Side-chain swaps in a minibinder against an SseB C-terminal domain-containing protein

Target, a bacterial enhanced serine sensitivity protein SseB C-terminal domain-containing protein: MHVGLCPPSVPTDALVPALQALFTREPAVRAAYLVEMHRGAERSDVSLMLTLAVTKGSEERLVQLTSLELNSLSPPPAMAVSMTCVSPDAPPPEYCHHGIQFYGT

Starting binder, 89 residues: MKSFYFSVKYDGQIIAFFISKKQLSKFIGVNEKDALDNLDKVEVEEQSDDFVDFKLTFKNGTSYDVLALKDGDKEFPTDISKKDFRELD

A model of the two together, with the target as the first chain:
């Protein structure tokens, strides 16, 4: 499988501020990363990959809160958004370095 | 018409992904609220330390591939039980 990872080149003007506001209210979120994924040569296979560094035990709750926030956007996301959780106590996975950190230190 | 988030939860790992209204209409016609009722199976086609590729097959025989990033410490089984695949509120 061949995929390309790069910083977001699609609009994030509503998504990033909304999630920053949510995560400010949620101490369990220590950091958040966003990377754009391309599959194949066509830009129509573009998607956003959200990685959340959250305290152990909070993964499902924060995924649910985040999905509700994304689903409340107007307009809604025009692209696929996926999310996964990682430990805040370890270095972020290597793939996070291909994108941006938009929350936390 | 809302877009829906779905999740796969297994062995302490959860991955969520978004399926747009346009994509849902391919699988469930005009009633997007029946997405899970129309789901036949969820499989892992491929996974590595960094990614997992899910295949959702619907009862009308169409399928949808979801590529997601994952925690390298976690491994999903080839067949995802339907109880571990959920629509998020």
């Amino acid at each position: 499988m061949h995929v390309g990872l790069c910083p977001p080149s699609v609009p994030t003007d509503a998504l990033v501020p909304a999630l920053q506001a949510l995560f400010t209210r949620e101490p369990a979120v220590r950091a958040a990363y966003l990377v754009e994924m391309h599959r194949g040569a066509e830009r129509s296979d573009v998607s956003l990959m959200l990685t959340l560094a959250v305290t152990k035990g909070s993964e499902e709750r924060l995924v649910q809160l985040t999905s509700l926030e994304l689903n409340s956007l107007s307009p809604p996301p025009a692209m696929a958004v996926s999310m996964t959780c990682v430990s805040p106590d370890a270095p972020p996975p290597e793939y996070c370095h291909h994108g941006i950190q938009f929350y936390g230190t | 018409m809302k877009s829906f988030y779905f999740s796969v939860k297994y062995d302490g790992q959860i991955i969520a992904f978004f399926i747009s209204k346009k994509q849902l209409s391919k699988f469930i016609g005009v009633n997007e609220k029946d997405a899970l009722d129309n789901l036949d199976k969820v499989e892992v086609e491929e996974q590595s330390d960094d990614f997992v590729d899910f295949k959702l097959t619907f009862k009308n025989g169409t399928s949808y591939d979801v590529l997601a990033l994952k925690d390298g410490d976690k491994e999903f089984p080839t067949d995802i039980s339907k109880k571990d695949f959920r629509e998020l509120d």

The site combines a target helix running through Glu60, Val63 and Ser67, a strand spanning Val81 to Cys85, and a largely hydrophobic patch around Met1, Val3, Met37, Met49 and Tyr95. The binder's second strand pairs with that target strand, its first strand lies against the helix, and its fourth and fifth strands cover the patch. All structures and binding effects here come from computation, not experiment. Each trial modifies the reference, meaning the best design so far, and its swaps are kept only if it improves on that design.

Trial 1. Ala16Val/Glu46Ile/Leu67Ile alters three binder strands. Ala16 pairs with the backbone of target Met83, Glu46 rests on target Met1, and Leu67 lies against target Val3 and Met37. The variant comes out behind in the prediction. Val16 keeps the pairing and adds target Val63, Ile46 has no lasting contact, and Ile67 trades target Val3 for Arg39 and Met49. The branched side chains may fit less well, but no single swap can be blamed.

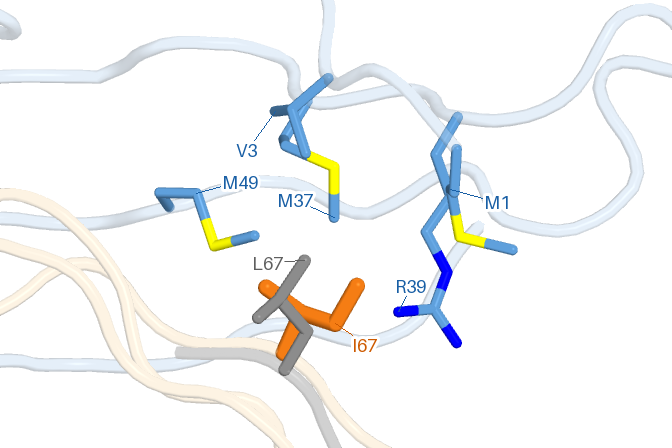
Leu67Ile near target Met1, Val3, Met37, Arg39 and Met49, with the old side chain gray, the new one orange and target residues blue. Only one of the repeated predictions is pictured each time, with dashes for its possible hydrogen bonds; the discussion ignores those that don't recur across predictions.

Trial 2. Lys9Val replaces a first-strand lysine that forms a salt bridge with target Glu60. Predicted affinity falls sharply, and the binder can no longer be placed with confidence. A short, hydrophobic side chain probably suits this charged spot poorly, although the trial does not separate length from charge.

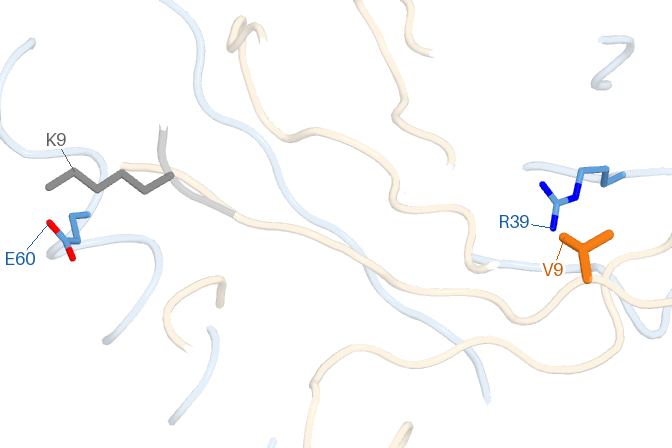
Lys9Val, laid onto the reference pose, with target Arg39 and Glu60.

Trial 3. Asp89Asn changes the binder's last residue, which only grazes target Leu68. The variant is predicted to bind more tightly and becomes the reference. Asn89 brushes target Gln64 and Leu68. Elsewhere, binder Glu46 hydrogen-bonds to the backbone of target Met1, and binder Leu69 reaches target Leu5. A neutral amide may sit beside the helix more comfortably than a carboxylate of similar size.

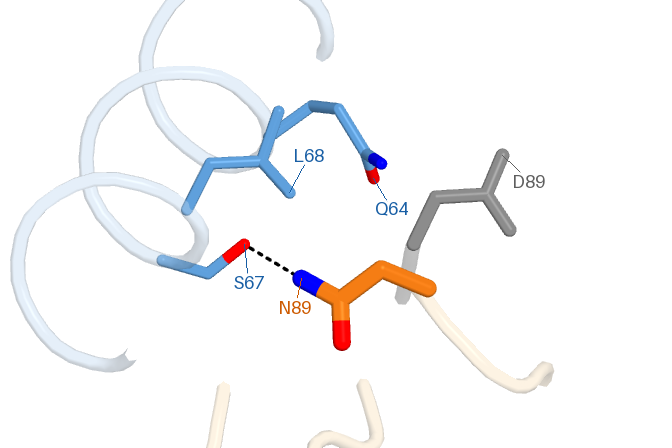
Asp89Asn with target Gln64, Ser67 and Leu68.

Trial 4. Phe17Thr falls in the pairing strand, where Phe17 lightly touches target Val81 and Ser82. This design is predicted to bind far more weakly, with no reliable pose. Such light contacts do not explain the loss, but the large nonpolar ring may help hold the strand in shape for pairing.

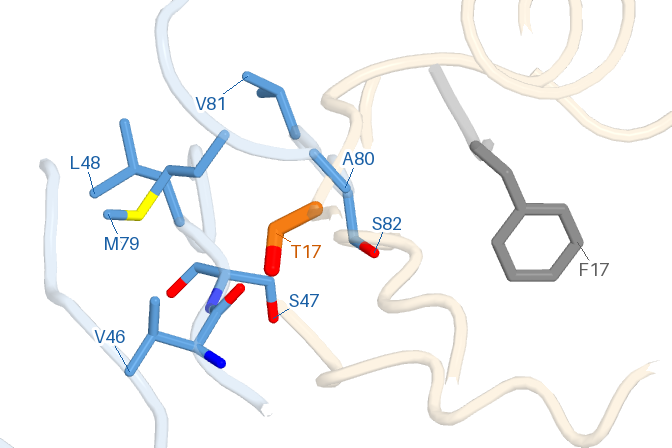
Phe17Thr, laid onto the reference pose, with target residues including Ala80, Val81 and Ser82.

Trial 5. In Lys9Ser/Val44Ile/Asn89Asp, Lys9 gives up its salt bridge to target Glu60, third-strand Val44 has no regular partner, and Asn89, beside target Gln64 and Leu68, reverts to aspartate. The combination comes out far behind in the prediction. The binder shifts, none of the new residues holds a contact, and binder Ile14 leaves target Val63. Shortening residue 9 and undoing the earlier gain may both contribute.

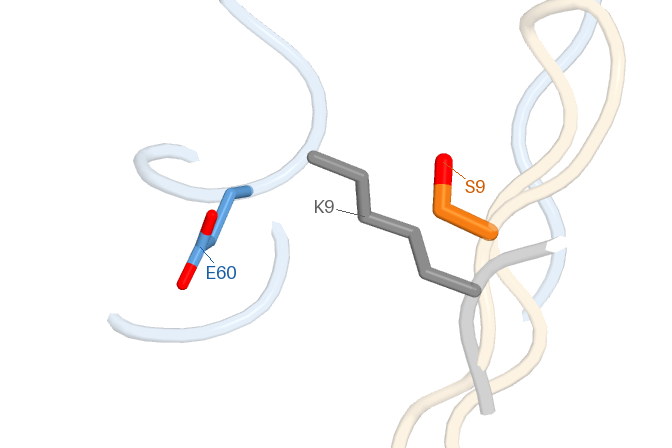
Lys9Ser with target Glu60.

Trial 6. Lys9Glu/Glu46Asp/Leu88Met reverses the charge facing target Glu60, shortens the residue bonded to target Met1, and replaces a leucine near the C-terminus that skims target Val63, Gln64 and Ser67. Predicted affinity is essentially unchanged, so the reference stays. Glu9 sits near the like charge of target Glu60 and Asp46 loses its contact, while Met88 settles against target Ser67, Leu68 and Asn71. The added packing may offset the losses. Either way, the salt bridge appears dispensable in this combination.

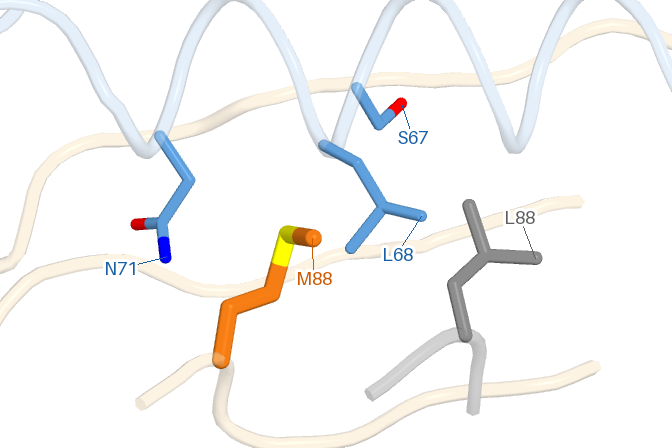
Leu88Met, with the old binder laid onto the new pose, beside target Ser67, Leu68 and Asn71.

Trial 7. Phe17Tyr adds a hydroxyl to the ring that borders target Val81 and Ser82. Predicted affinity drops steeply, and no dependable binding pose emerges. Since tyrosine and threonine both fare badly, an aromatic ring is evidently not enough, and the position may disfavor polar groups.

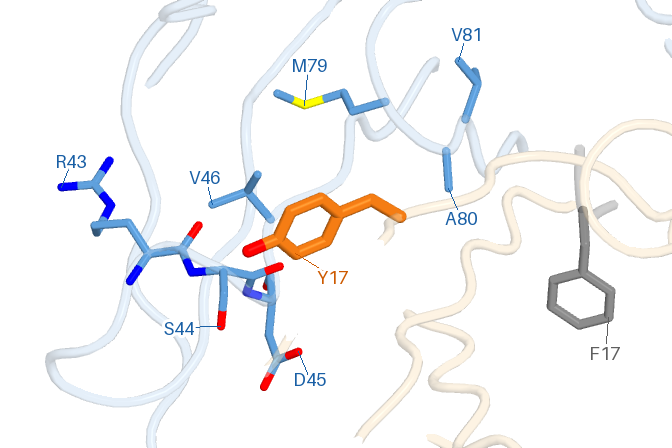
Phe17Tyr, laid onto the reference pose, with target residues including Asp45, Val46, Ala80 and Val81.

Trial 8. Tyr5Arg/Asp71Glu/Arg86Phe changes three contacting residues. First-strand Tyr5 lies on target Ser67, Leu70 and Asn71, with hydrogen bonds to the helix backbone. In the binder's loops, Asp71 touches target Pro93, and Arg86 forms a salt bridge with target Glu60. The variant is predicted to bind much more weakly, and its placement is uncertain. Losing the ring against the helix is a plausible cause, but the other swaps could matter as much.

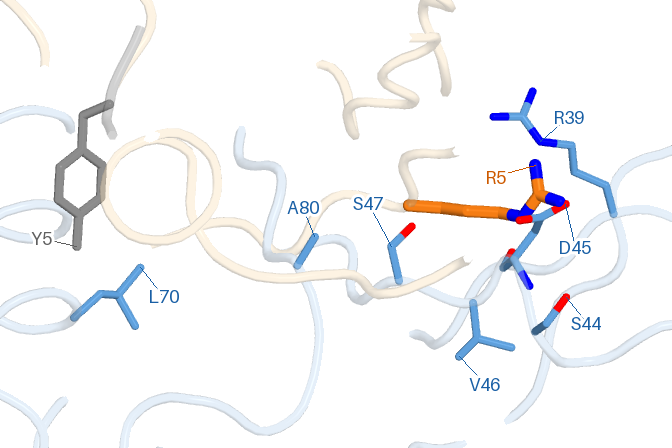
Tyr5Arg, laid onto the reference pose, with target residues including Arg39, Asp45, Leu70 and Ala80.

Trial 9. Lys70Arg keeps the positive charge of a loop residue that makes only glancing contact with target Tyr95. The design lands far behind in the prediction and lacks a trustworthy pose. The contacts offer no explanation for so large an effect.

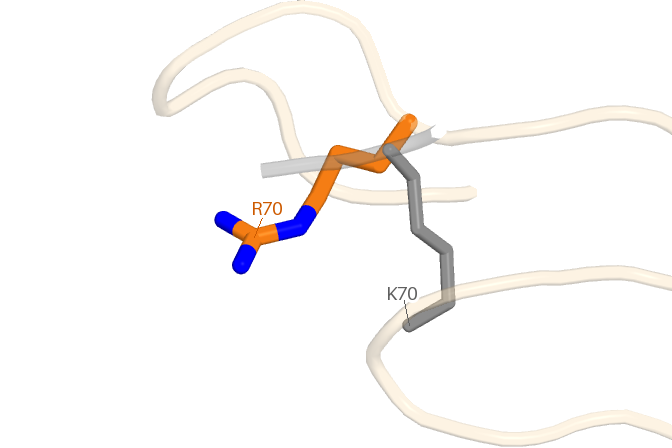
Lys70Arg, laid onto the reference pose, with no target residue close enough to be drawn.

Trial 10. Asn89Ser shortens the terminal residue that brushes target Gln64 and Leu68. Predicted affinity falls. Ser89 retains only a faint contact with target Leu68. Asparagine outperforms both aspartate and serine, which suggests that its reach or its amide matters in addition to its neutrality.

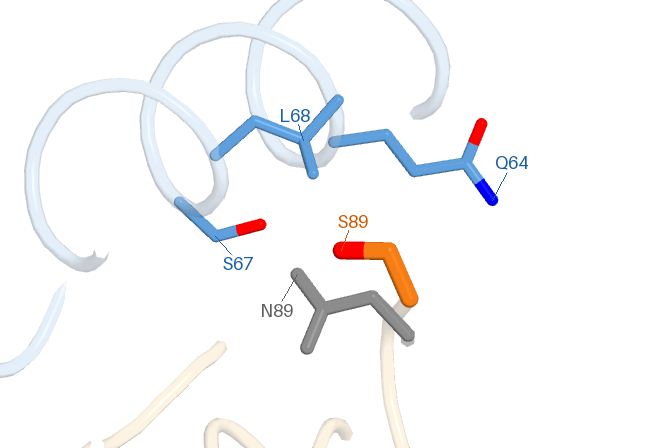
Asn89Ser with target Gln64, Ser67 and Leu68.

Trial 11. Phe27Lys puts a charge on the binder's first helix, where Phe27 has no consistent target contact. The variant comes out ahead in the prediction and is adopted as the reference. Lys27 just reaches target Asp45. Binder Ser3 gains a hydrogen bond to target Asn71, and binder Tyr5 gains target Val63 and Gln64, although binder Ile14 loses target Val63. Attraction to the aspartate may help, but that contact is faint, and the benefit could instead come from better seating on the helix.

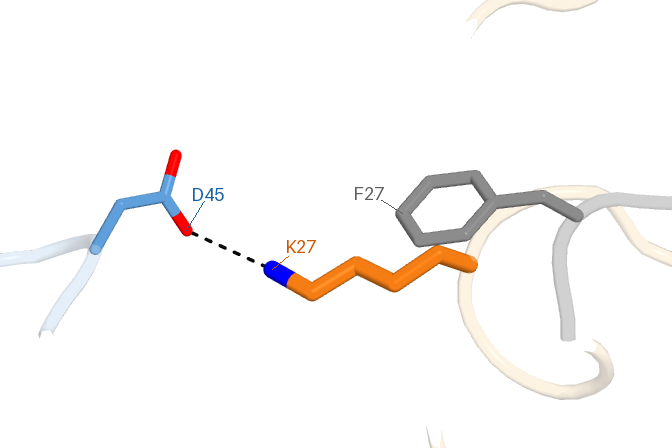
Phe27Lys with target Asp45.

Trial 12. Phe17Leu offers an aliphatic side chain in place of the ring that now rests on target Ser82. The design is predicted to bind more weakly. Leu17 still meets target Ser82, while the contact with target Pro76 passes from binder Phe18 to Ser20. The penalty is milder than those of threonine and tyrosine in the earlier reference, consistent with a preference for nonpolar bulk that phenylalanine meets best.

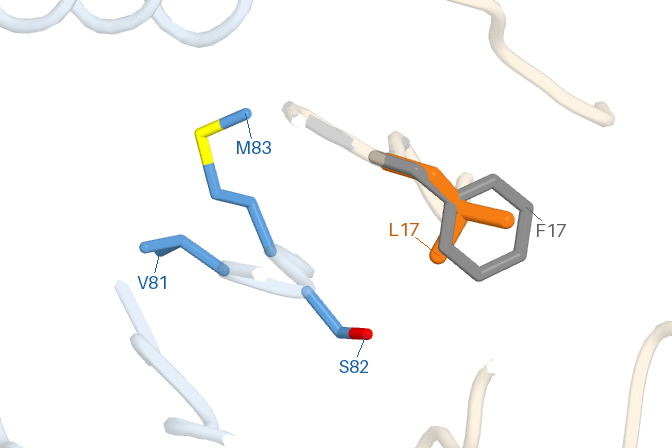
Phe17Leu with target Val81, Ser82 and Met83.

Trial 13. Gln23Glu replaces a helix residue that lies against target Met79 and hydrogen-bonds to the backbone of target Ala80. The prediction is about level, and the reference is retained. Glu23 loses both contacts and merely grazes target Ala78. Glutamate cannot donate a hydrogen bond as the amide can, but these peripheral contacts seem to contribute little.

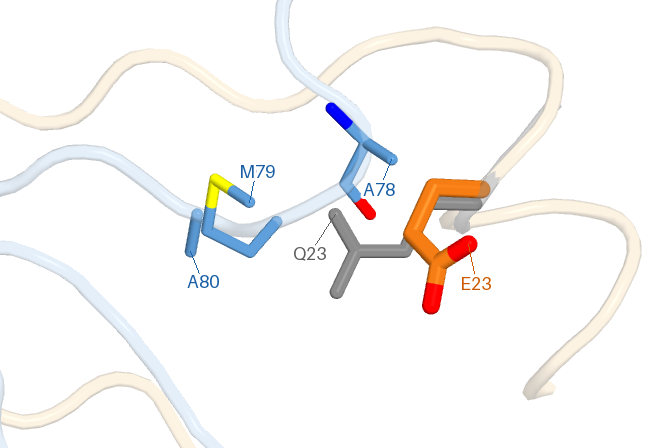
Gln23Glu with target Ala78, Met79 and Ala80.

Trial 14. Ala16Val, now tested alone, enlarges a residue that touches target Val63 and Met83 and pairs with the latter's backbone. Predicted affinity declines. Val16 keeps those contacts, but binder Tyr5 loses target Val63 and Gln64, and binder Phe18 loses target Pro76. The extra methyl groups probably crowd the space between the target's helix and strand, easing neighboring side chains away. This may also account for part of the result in trial 1.

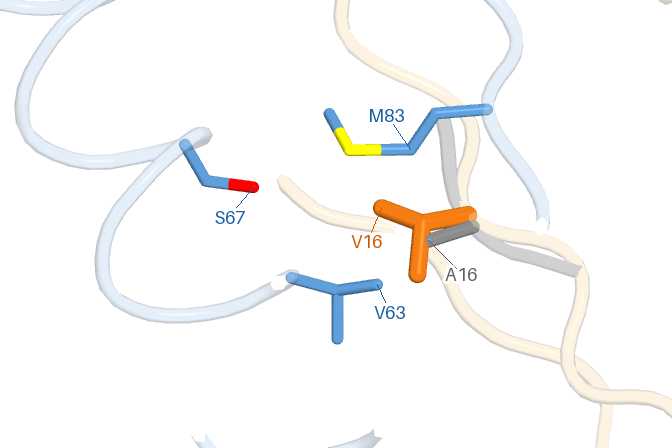
Ala16Val with target Val63, Ser67 and Met83.

Trial 15. Lys2Leu/Ser3His/Asp53Trp affects both sides of the interface. Lys2 skims target Asn71, Ser3 hydrogen-bonds to it, and fourth-strand Asp53 touches target Met1 and forms a salt bridge with target Arg39. The variant trails far behind in the prediction. Leu2 has no stable partner, His3 moves to target Pro76, and Trp53 covers target Met1, Val3 and Arg39. Binder Ile14 also loses its backbone hydrogen bond to target Thr84. The new packing apparently cannot replace the polar links, though the swaps' separate shares are unknown.

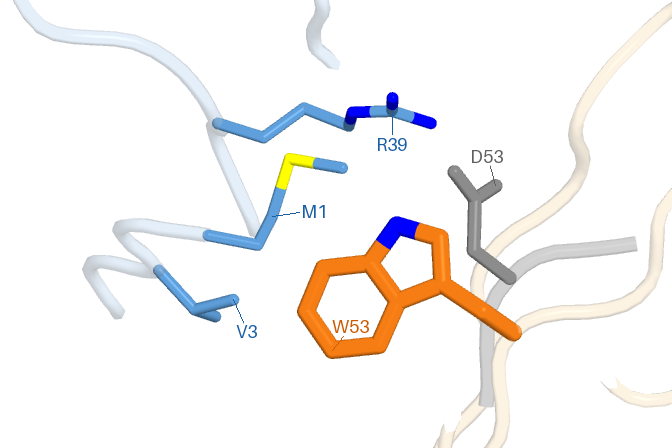
Asp53Trp with target Met1, Val3 and Arg39.

Trial 16. Lys9Arg exchanges one long cation for another at the salt bridge with target Glu60. Predicted affinity holds steady, leaving the reference in place. Arg9 preserves the bridge, while a few contacts elsewhere rearrange, including the loss of binder Tyr5 against target Gln64. Either basic side chain appears to serve.

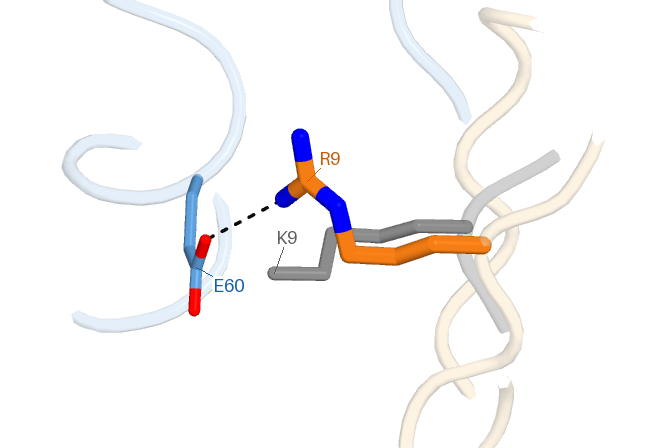
Lys9Arg with target Glu60.

Trial 17. Lys9Glu/Gln23Arg/Leu69His replaces the partner of target Glu60, the glutamine beside target Met79 and Ala80, and a fifth-strand leucine nestled among target Leu5, Met37, Met49 and Tyr95. This design is predicted to bind more weakly. Glu9 has no persistent contact, and Arg23 keeps target Met79 while bonding to the backbone of target Ala78. His69 gains a hydrogen bond to target Tyr95 but loses target Leu5 and Met37. Because Glu9 is tolerated in trial 6, poorer filling of the hydrophobic patch is a reasonable, though unisolated, explanation.

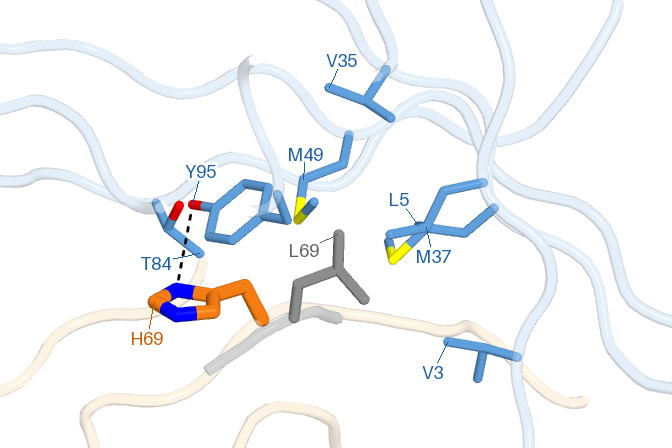
Leu69His with target residues including Leu5, Met37, Met49 and Tyr95.

Trial 18. Ile15Val/Ala68Asn/Lys70Arg trims a second-strand residue that grazes target Met83 and Thr84, enlarges a fifth-strand alanine resting on target Met49, and repeats the loop swap near target Tyr95. Predicted affinity rises, and the variant becomes the reference. Val15 and Arg70 keep their faint contacts, while Asn68 lightly touches target Met49, Ser82 and Met83. Binder Lys2 gains hydrogen bonds to the backbone of target Asn71 and Leu73, and binder Ile19 meets target Ala80, though a few other packing contacts lapse. A subtle reseating may be responsible, but no swap can be credited individually. The contrast with trial 9 suggests that the effect of Arg70 depends on the surrounding sequence.

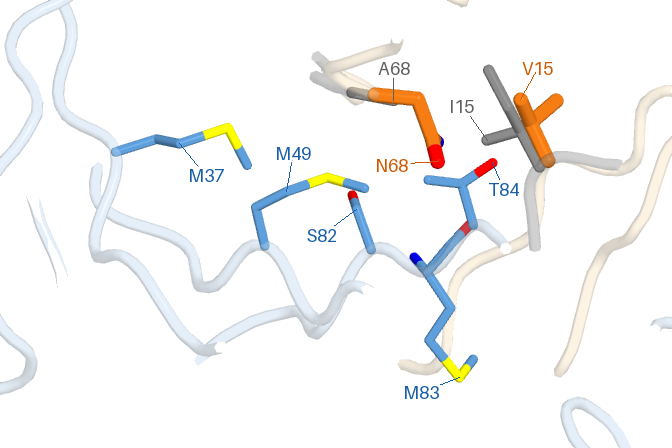
Ala68Asn and Ile15Val with target Met37, Met49, Ser82, Met83 and Thr84.

The best design overall is that of trial 18, which carries Ile15Val/Phe27Lys/Ala68Asn/Lys70Arg/Asp89Asn. It is predicted to bind far more tightly than the starting binder, and its interface is modelled with confidence.

Final binder: MKSFYFSVKYDGQIVAFFISKKQLSKKIGVNEKDALDNLDKVEVEEQSDDFVDFKLTFKNGTSYDVLNLRDGDKEFPTDISKKDFRELN

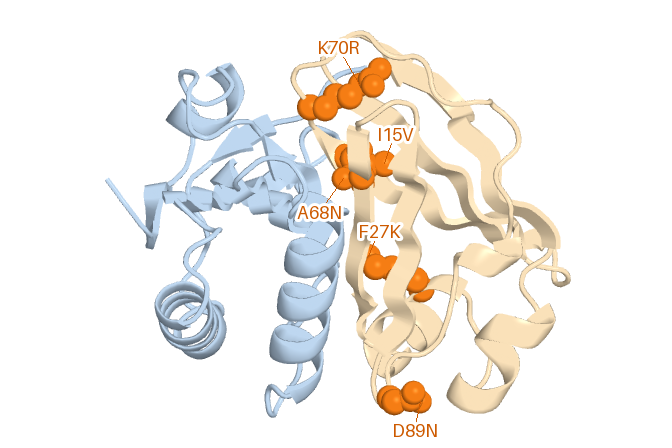
The final complex, with the target pale blue, the binder pale orange and the side chains that differ from the start shown as orange spheres.

The predictions favor a binder whose second strand pairs with target Val81 to Thr84 through the backbones of Ile14, Ala16 and Phe18. Position 16 does better with alanine than valine, and position 17 prefers phenylalanine, with leucine costly and threonine or tyrosine much more so. Binder Tyr5, Ile14, Phe18 and Leu88 cover the target helix, while binder Phe51, Leu67 and Leu69 cover the hydrophobic patch. These residues seem best kept bulky and largely nonpolar, although the evidence comes only from contacts and combined swaps.

Around this core, the modelled interface uses hydrogen bonds from binder Lys2, Ser3 and Asn89 to target Asn71, and a salt bridge from binder Asp53 to target Arg39. Lysine or arginine suits position 9 opposite target Glu60. Glutamate is tolerated there in one combination, whereas the designs with short valine or serine fare badly. At the margins, the predictions prefer Lys27 to phenylalanine and Asn89 to aspartate or serine, and they support Arg70 only in the design that also has Val15 and Asn68. They argue against crowding the paired strand and against trading established polar links for bulk.